The target was the CID domain of human SR-related and CTD-associated factor 4.

Target sequence: MDAVNAFNQELFSLMDMKPPISRAKMILITKAAIKAIKLYKHVVQIVEKFIKKCKPEYKVPGLYVIDSIVRQSRHQFGTDKDVFGPRFSKNITATFQYLYLCPSEDKSKIVRVLNLWQKNGVFKIEIIQPLLDMAAGTS

Starting binder sequence: DEEDEYDSEFSEEELAEMLARFDEVLAVLLESGDDDDDDDDWFAFMDVFALAVAKGFSAEELLRRLEEAEQ

A model of the two together, with the target as the first chain:
Amino acid sequence: MDAVNAFNQELFSLMDMKPPISRAKMILITKAAIKAIKLYKHVVQIVEKFIKKCKPEYKVPGLYVIDSIVRQSRHQFGTDKDVFGPRFSKNITATFQYLYLCPSEDKSKIVRVLNLWQKNGVFKIEIIQPLLDMAAGTS
Amino acid sequence: DEEDEYDSEFSEEELAEMLARFDEVLAVLLESGDDDDDDDDWFAFMDVFALAVAKGFSAEELLRRLEEAEQ
Repeated sequence: MDAVNAFNQELFSLMDMKPPISRAKMILITKAAIKAIKLYKHVVQIVEKFIKKCKPEYKVPGLYVIDSIVRQSRHQFGTDKDVFGPRFSKNITATFQYLYLCPSEDKSKIVRVLNLWQKNGVFKIEIIQPLLDMAAGTS
Repeated sequence: DEEDEYDSEFSEEELAEMLARFDEVLAVLLESGDDDDDDDDWFAFMDVFALAVAKGFSAEELLRRLEEAEQ
């Protein structure tokens, strides 16, 4: 529980900083998430809450937090043992609905992450394609 | 404690290769000035960092190297 509270504090302190977010800060957030892995469901919930509540300028930073946690977990534990990716996928559509409230110039950054996730097999195409379609919008 | 430190230093060849790769990525970051190139460098950096930690490097030492490179 202390590790989850530390993660929450580290993550939400992003809103006291101006983007772009430093690599060092992202690493500290990711390290805190991994330290709290026994409570990974709470960690994921905290990230989803941050993305839902944050101002538009923090949507891409929030997406980069997801990527950093999953990337670290996949390297550290193996792609088949990573708990974060599968857990994030449970509400991923709702999460991306909030992520696309980003500034219009940031939409391409969301699409880039989705393409990287497809390339690296983080999520199946059945999950990725609808999220990519969302970027095109209903325009 | 000393056995753990020797084990870490025993992988010296992997450590040197990973540190060289890490330093190479840092050099690219310092030379990149454009927004889009910085994003590509971001994910390359995060990947190398995560792999180094997975191989047993100290996350704190890698952070120190990053901060020194950025001033």

All structures and binding outcomes described here were computed, not measured.

Round 1 introduced D39P in the binder's second helix, and the design ranked slightly better than the start. Asp39 had only grazed target Tyr64, Lys109 and Arg112, whereas proline packed against the latter two. Binder Asp37 gained contacts with target Tyr64 and Lys109, although binder Trp42 and Phe43 lost some packing. Proline restricts the backbone and often suits the beginning of a helix, so it may have steadied this segment. This design became the running best.

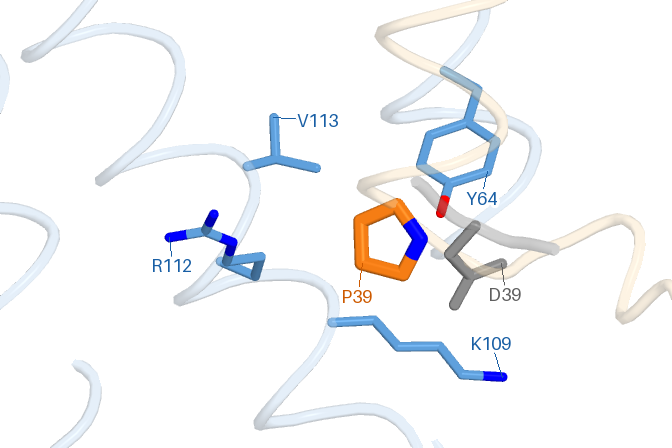
D39P beside target Tyr64, Lys109, Arg112 and Val113, with the old side chain in gray, the new one in orange and target residues in blue. Here and below, any dashes link polar atoms that lie close in one sampled model; some don't hold up in repeat predictions, and the text doesn't count them.

Round 2 tried W42H in the same helix, and the predicted effect was neutral. Tryptophan had packed against target Met26, Tyr64 and Ser68 and hydrogen-bonded to Asp67. The smaller histidine kept only the Tyr64 and Asp67 interactions, suggesting that an aromatic ring with a hydrogen-bond donor was enough in this setting. The substitution was not kept.

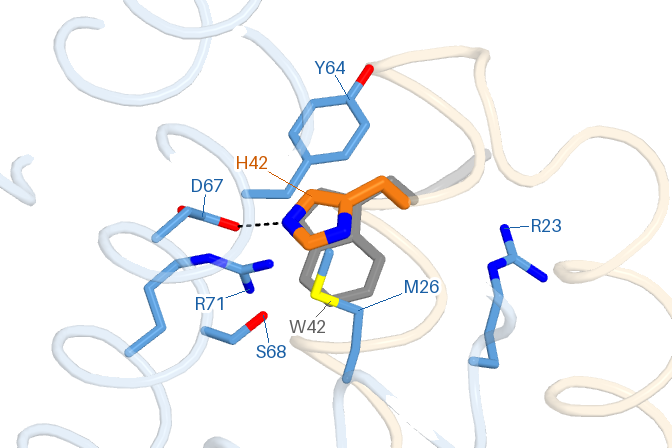
W42H among target Arg23, Met26, Tyr64, Asp67, Ser68 and Arg71.

In round 3, M46F, a turn further along, ranked worse than the running best. Methionine had lain against target Ile27, Ser68 and Arg71; phenylalanine kept Ser68 but exchanged the others for Met26 and Tyr64. Binder Asp37 also lost its backbone hydrogen bond to target Tyr64. A rigid ring may have fitted this site less comfortably than a flexible chain, and Met46 stayed.

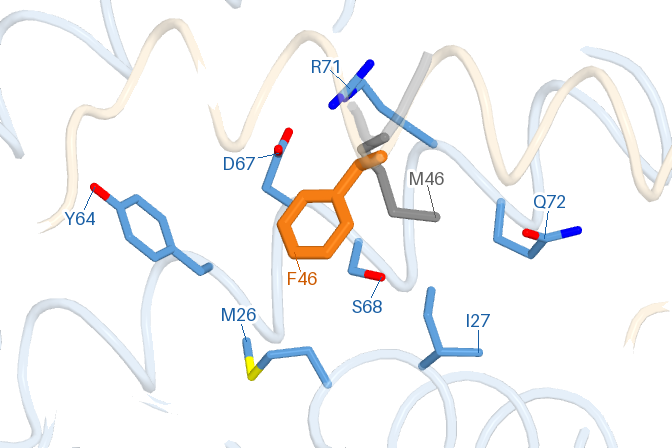
M46F with target Met26, Ile27, Tyr64, Ser68 and Arg71.

Round 4 combined Y6F and D36E, both in binder loops, with W42H, and the predicted effect was slightly positive. Position 6 had no lasting target contact before or after. Asp36 had touched only target Pro20, while the longer glutamate also reached Ser22 and Arg23 and hydrogen-bonded to the Arg23 backbone. His42 again held target Tyr64 and Asp67 while giving up Met26 and Ser68. No single substitution could be credited with the gain, and all three entered the running best.

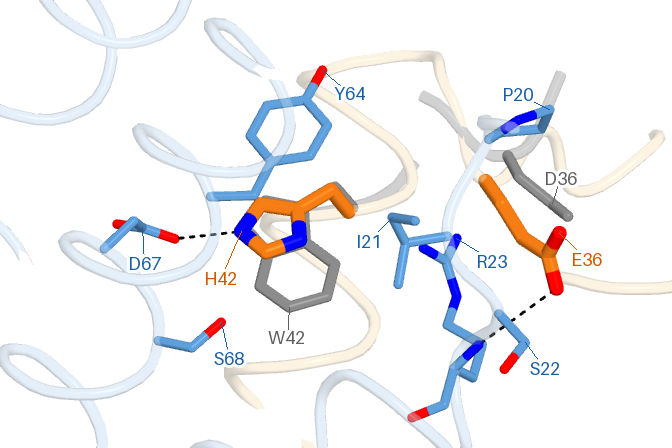
W42H and D36E with target Pro20, Ile21, Ser22, Arg23, Tyr64, Asp67 and Ser68.

Round 5 placed D1M at the binder's amino terminus, and the design ranked about the same. Neither aspartate nor methionine engaged the target consistently, which probably explained why exchanging a charge for a hydrophobic chain mattered so little. Asp1 was retained.

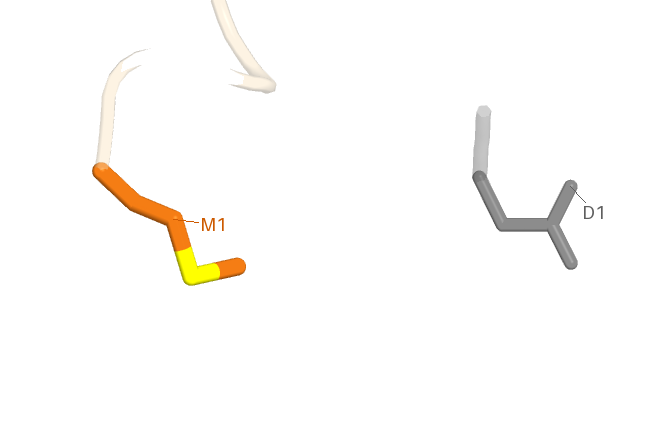
D1M, with the old binder laid onto the new pose and no target residue near enough to draw.

Round 6 restored tryptophan in the second helix with H42W, which was predicted to leave binding essentially unchanged. The larger ring recovered target Met26 and Ser68 and kept Tyr64 and Asp67. Meanwhile, binder Asp34 lost its salt bridge to target Arg23, and binder Glu36 lost packing against target Ser22 and Arg23. Gains in the helix may have been offset by losses in the loop. His42 remained.

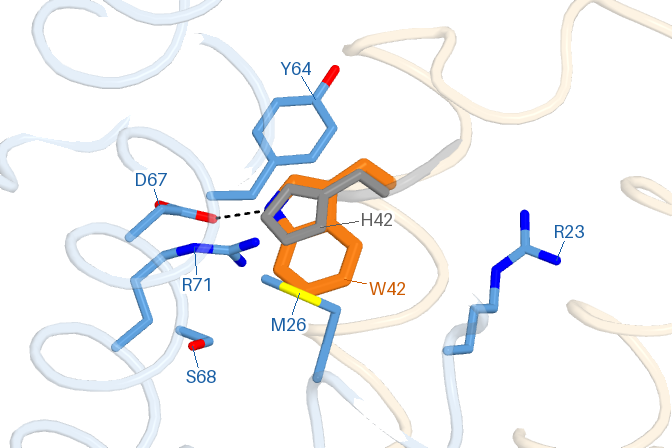
H42W among target Arg23, Met26, Tyr64, Asp67, Ser68 and Arg71.

The loop substitution E36D, in round 7, ranked level with the running best. Glutamate had hydrogen-bonded to the backbone of target Arg23; aspartate formed a salt bridge with that residue instead and lay along target Pro20, Ile21 and Ser22. Binder Asp34 lost its own bridge to the arginine as other binder residues gained hydrogen bonds to it. The loop apparently could accommodate either acid, and Glu36 stayed.

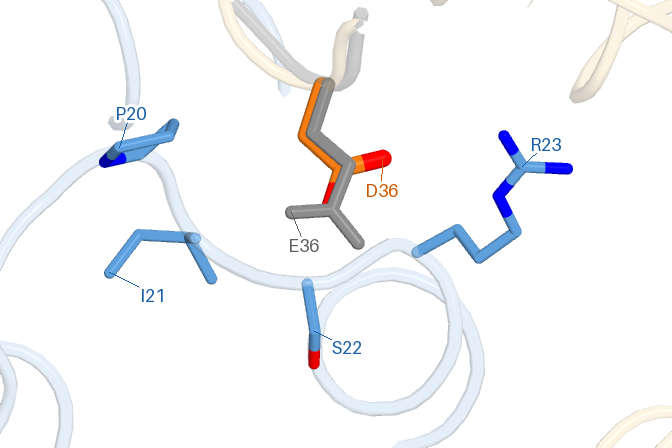
E36D beside target Pro20, Ile21, Ser22 and Arg23.

Round 8 tested P39D near the start of the second helix, and it was predicted to weaken binding greatly. Proline had rested against target Tyr64, Lys109 and Arg112, but with aspartate the binder could not be placed reliably on the target. The penalty far exceeded the slight gain of round 1, suggesting that the design had come to depend more on proline after the round 4 substitutions. Pro39 was kept.

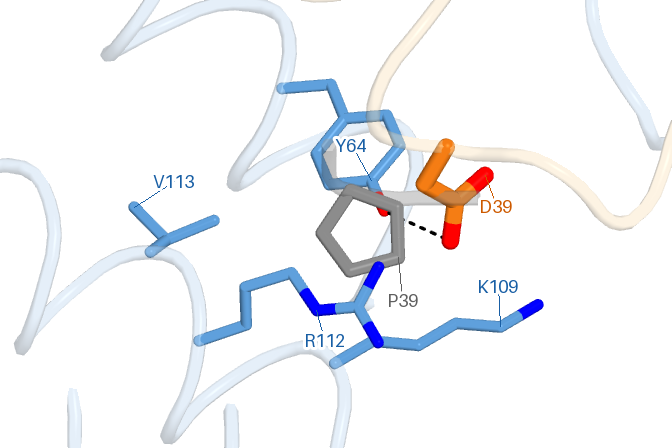
P39D with target Tyr64, Lys109, Arg112 and Val113.

Round 9 made M46Q in the second helix, with no appreciable predicted effect. Methionine had packed against target Met26 and Ser68. Glutamine hydrogen-bonded to target Ser68 and Gln72 and packed against Ser68 and Arg71, while a few contacts elsewhere disappeared. Together with round 3, this suggested that a flexible, unbranched shape mattered more here than hydrophobicity. The running best kept Met46.

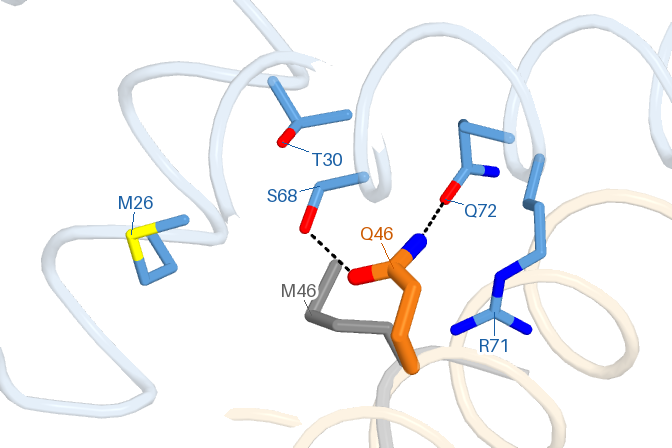
M46Q among target Met26, Thr30, Ser68, Arg71 and Gln72.

In round 10, A54V, toward the far end of that helix, ranked about the same. Alanine had touched target His75, and valine reached Gln76 as well. The extra packing brought no evident benefit, perhaps because valine is less suited to a helix or because contacts elsewhere were lost. It was not carried forward.

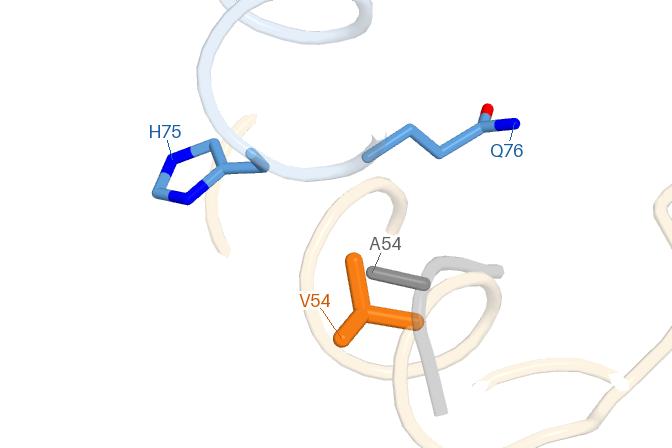
A54V beside target His75 and Gln76.

Round 11 introduced F43S in the second helix, and the result was expected to be a slightly stronger binder. Phenylalanine had packed against target Asp67, Arg71, Leu116 and Asn120, with a backbone hydrogen bond to Arg71. Serine gave up that packing but hydrogen-bonded to Arg71, and binder Asp47 gained packing against the same arginine. The large ring may have crowded this mostly polar patch. Ser43 joined the running best.

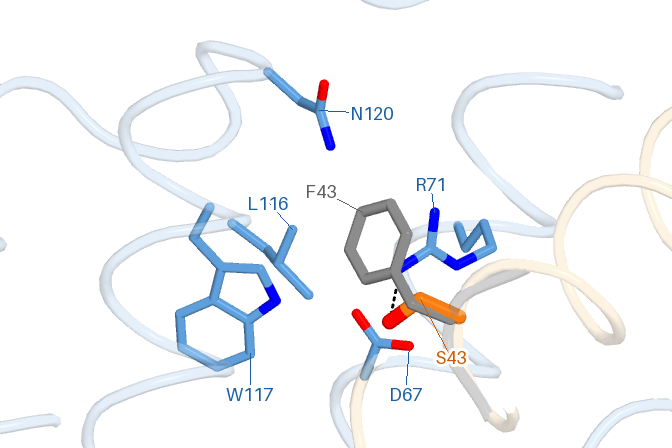
F43S with target Asp67, Arg71, Leu116, Trp117 and Asn120.

Round 12 brought V53S, further along the helix, which was predicted to strengthen binding. Valine had packed against target Gln72, whereas serine only brushed it, and binder Ala54 lost contact with target His75. These contacts did not explain the gain, though a small polar group may have suited the neighborhood of a glutamine better than a hydrophobic one. The substitution was carried forward.

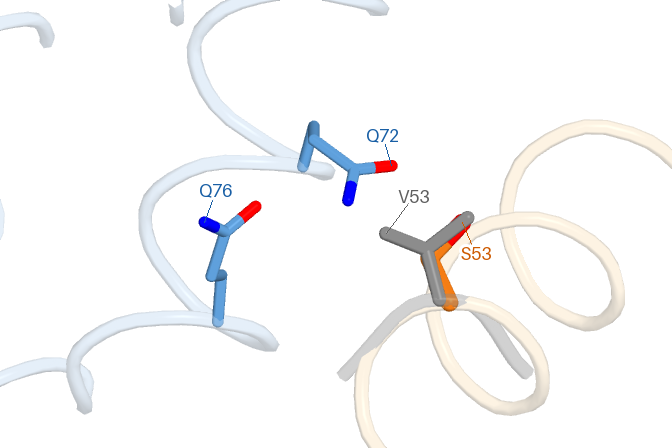
V53S beside target Gln72 and Gln76.

Round 13 put D34L in the loop before the second helix, and the predicted effect was strongly negative. Aspartate had formed a salt bridge with target Arg23; uncharged leucine offered only a backbone hydrogen bond. The binder shifted, its Glu36 losing packing against target Ser22 and Arg23 and its Asp1 meeting target Lys41 and Arg87. The acid probably helped position the loop, although rounds 6 and 7 had lost the same bridge without penalty, so introducing a hydrophobic side chain may also have mattered. Asp34 stayed.

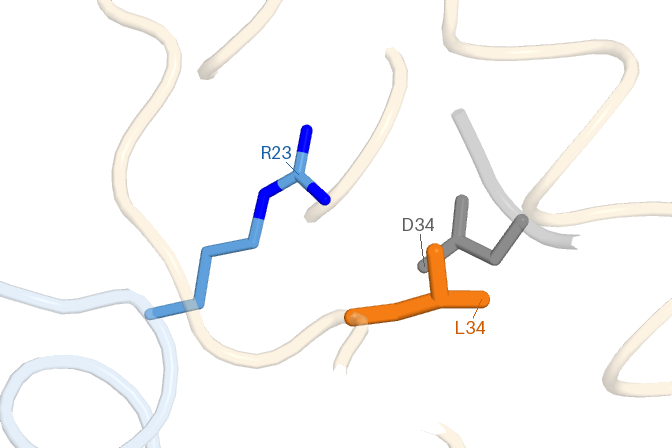
D34L near target Arg23, with the old binder laid onto the new pose.

Round 14 returned to H42W in the second helix, and the design ranked far worse. As before, tryptophan added target Met26 and Ser68 to the Tyr64 and Asp67 contacts of histidine, and binder Glu36 lost packing against target Ser22 and Arg23, though it now gained a salt bridge to the latter. Binder Pro39 also lost target Tyr64. The contacts did not account for so large a penalty. Only F43S and V53S had been added since round 6, suggesting that tolerance of tryptophan depended on one or both of those positions. His42 was retained.

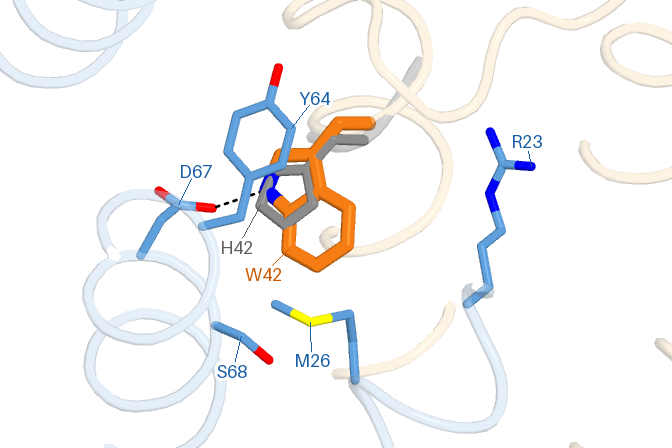
H42W with target Arg23, Met26, Tyr64, Asp67 and Ser68.

In round 15, the neighboring substitution S43V ranked better. Serine's hydrogen bond to target Arg71 gave way to valine packing against Arg71 and Leu116. Binder Asp40, His42 and Ala50 gained packing against target Arg112, Asp67 and Arg71, respectively. Valine plausibly recovered useful hydrophobic contact without the bulk of phenylalanine, and this design became the running best.

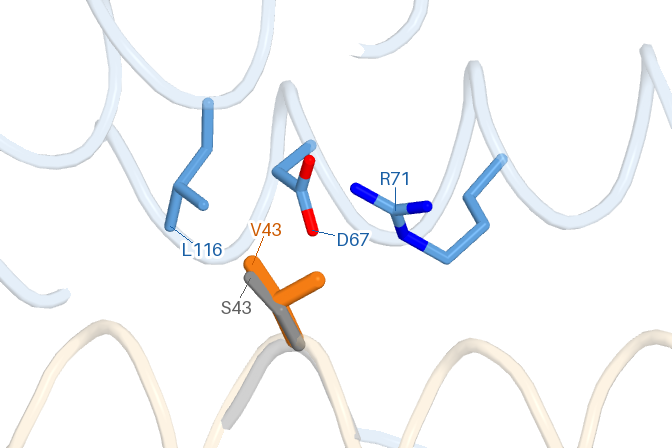
S43V among target Asp67, Arg71 and Leu116.

Round 16 tried F45D in the second helix, giving a design expected to be a much weaker binder. Phenylalanine had lain against target Arg23 and Ile27, and with aspartate no dependable bound arrangement emerged. Although an acid can pair with arginine, it probably could not replace the broad nonpolar surface that the ring offered to both residues. Phe45 stayed.

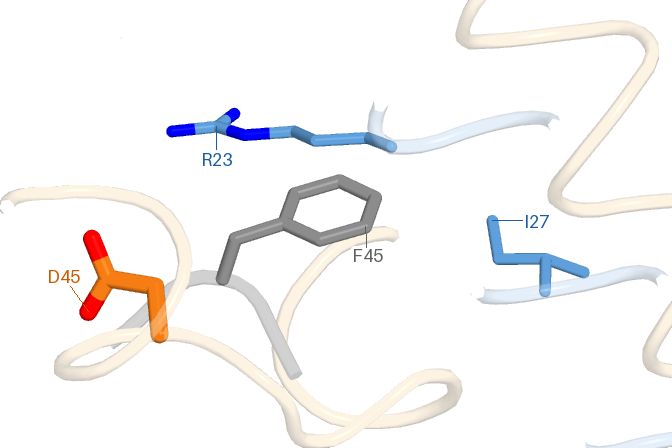
F45D beside target Arg23 and Ile27.

The best design overall came from round 15. It differed from the start by Y6F, D36E, D39P, W42H, F43V and V53S, ranked far better, and had a confidently predicted interface.

Final binder sequence: DEEDEFDSEFSEEELAEMLARFDEVLAVLLESGDDEDDPDDHVAFMDVFALASAKGFSAEELLRRLEEAEQ

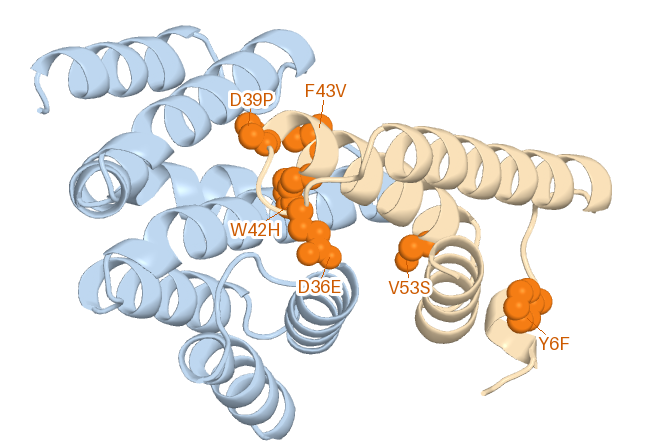
The whole final complex, with the target in pale blue, the binder in pale orange and side chains that differ from the start as orange spheres.

Against this target, the predictions favored an interface carried by the binder's second helix and the acidic loop before it. The clearest preferences were for Asp34 near target Arg23, Pro39 against target Tyr64, Lys109 and Arg112, and aromatic Phe45 over target Arg23 and Ile27. Either acid served at binder position 36. Binder Asp37, Asp40, Asp47 and Glu60 formed modelled salt bridges with target Lys109, Arg112, Arg71 and Lys31, respectively, and third-helix Leu63 and Leu66 added packing, but none of these was varied.

Elsewhere along the second helix, the predictions favored modest size: histidine at 42 to meet target Tyr64 and Asp67, compact hydrophobic valine at 43 beside target Arg71 and Leu116, flexible methionine or glutamine at 46, and serine at 53, which hydrogen-bonded to target Gln72 in the final model. They disfavored leucine at binder position 34, aspartate at 39 or 45, phenylalanine at 46 and, with serines at 43 and 53, tryptophan at 42. Added contacts alone were a poor guide to predicted binding, and a substitution tolerated in one design could be costly in another.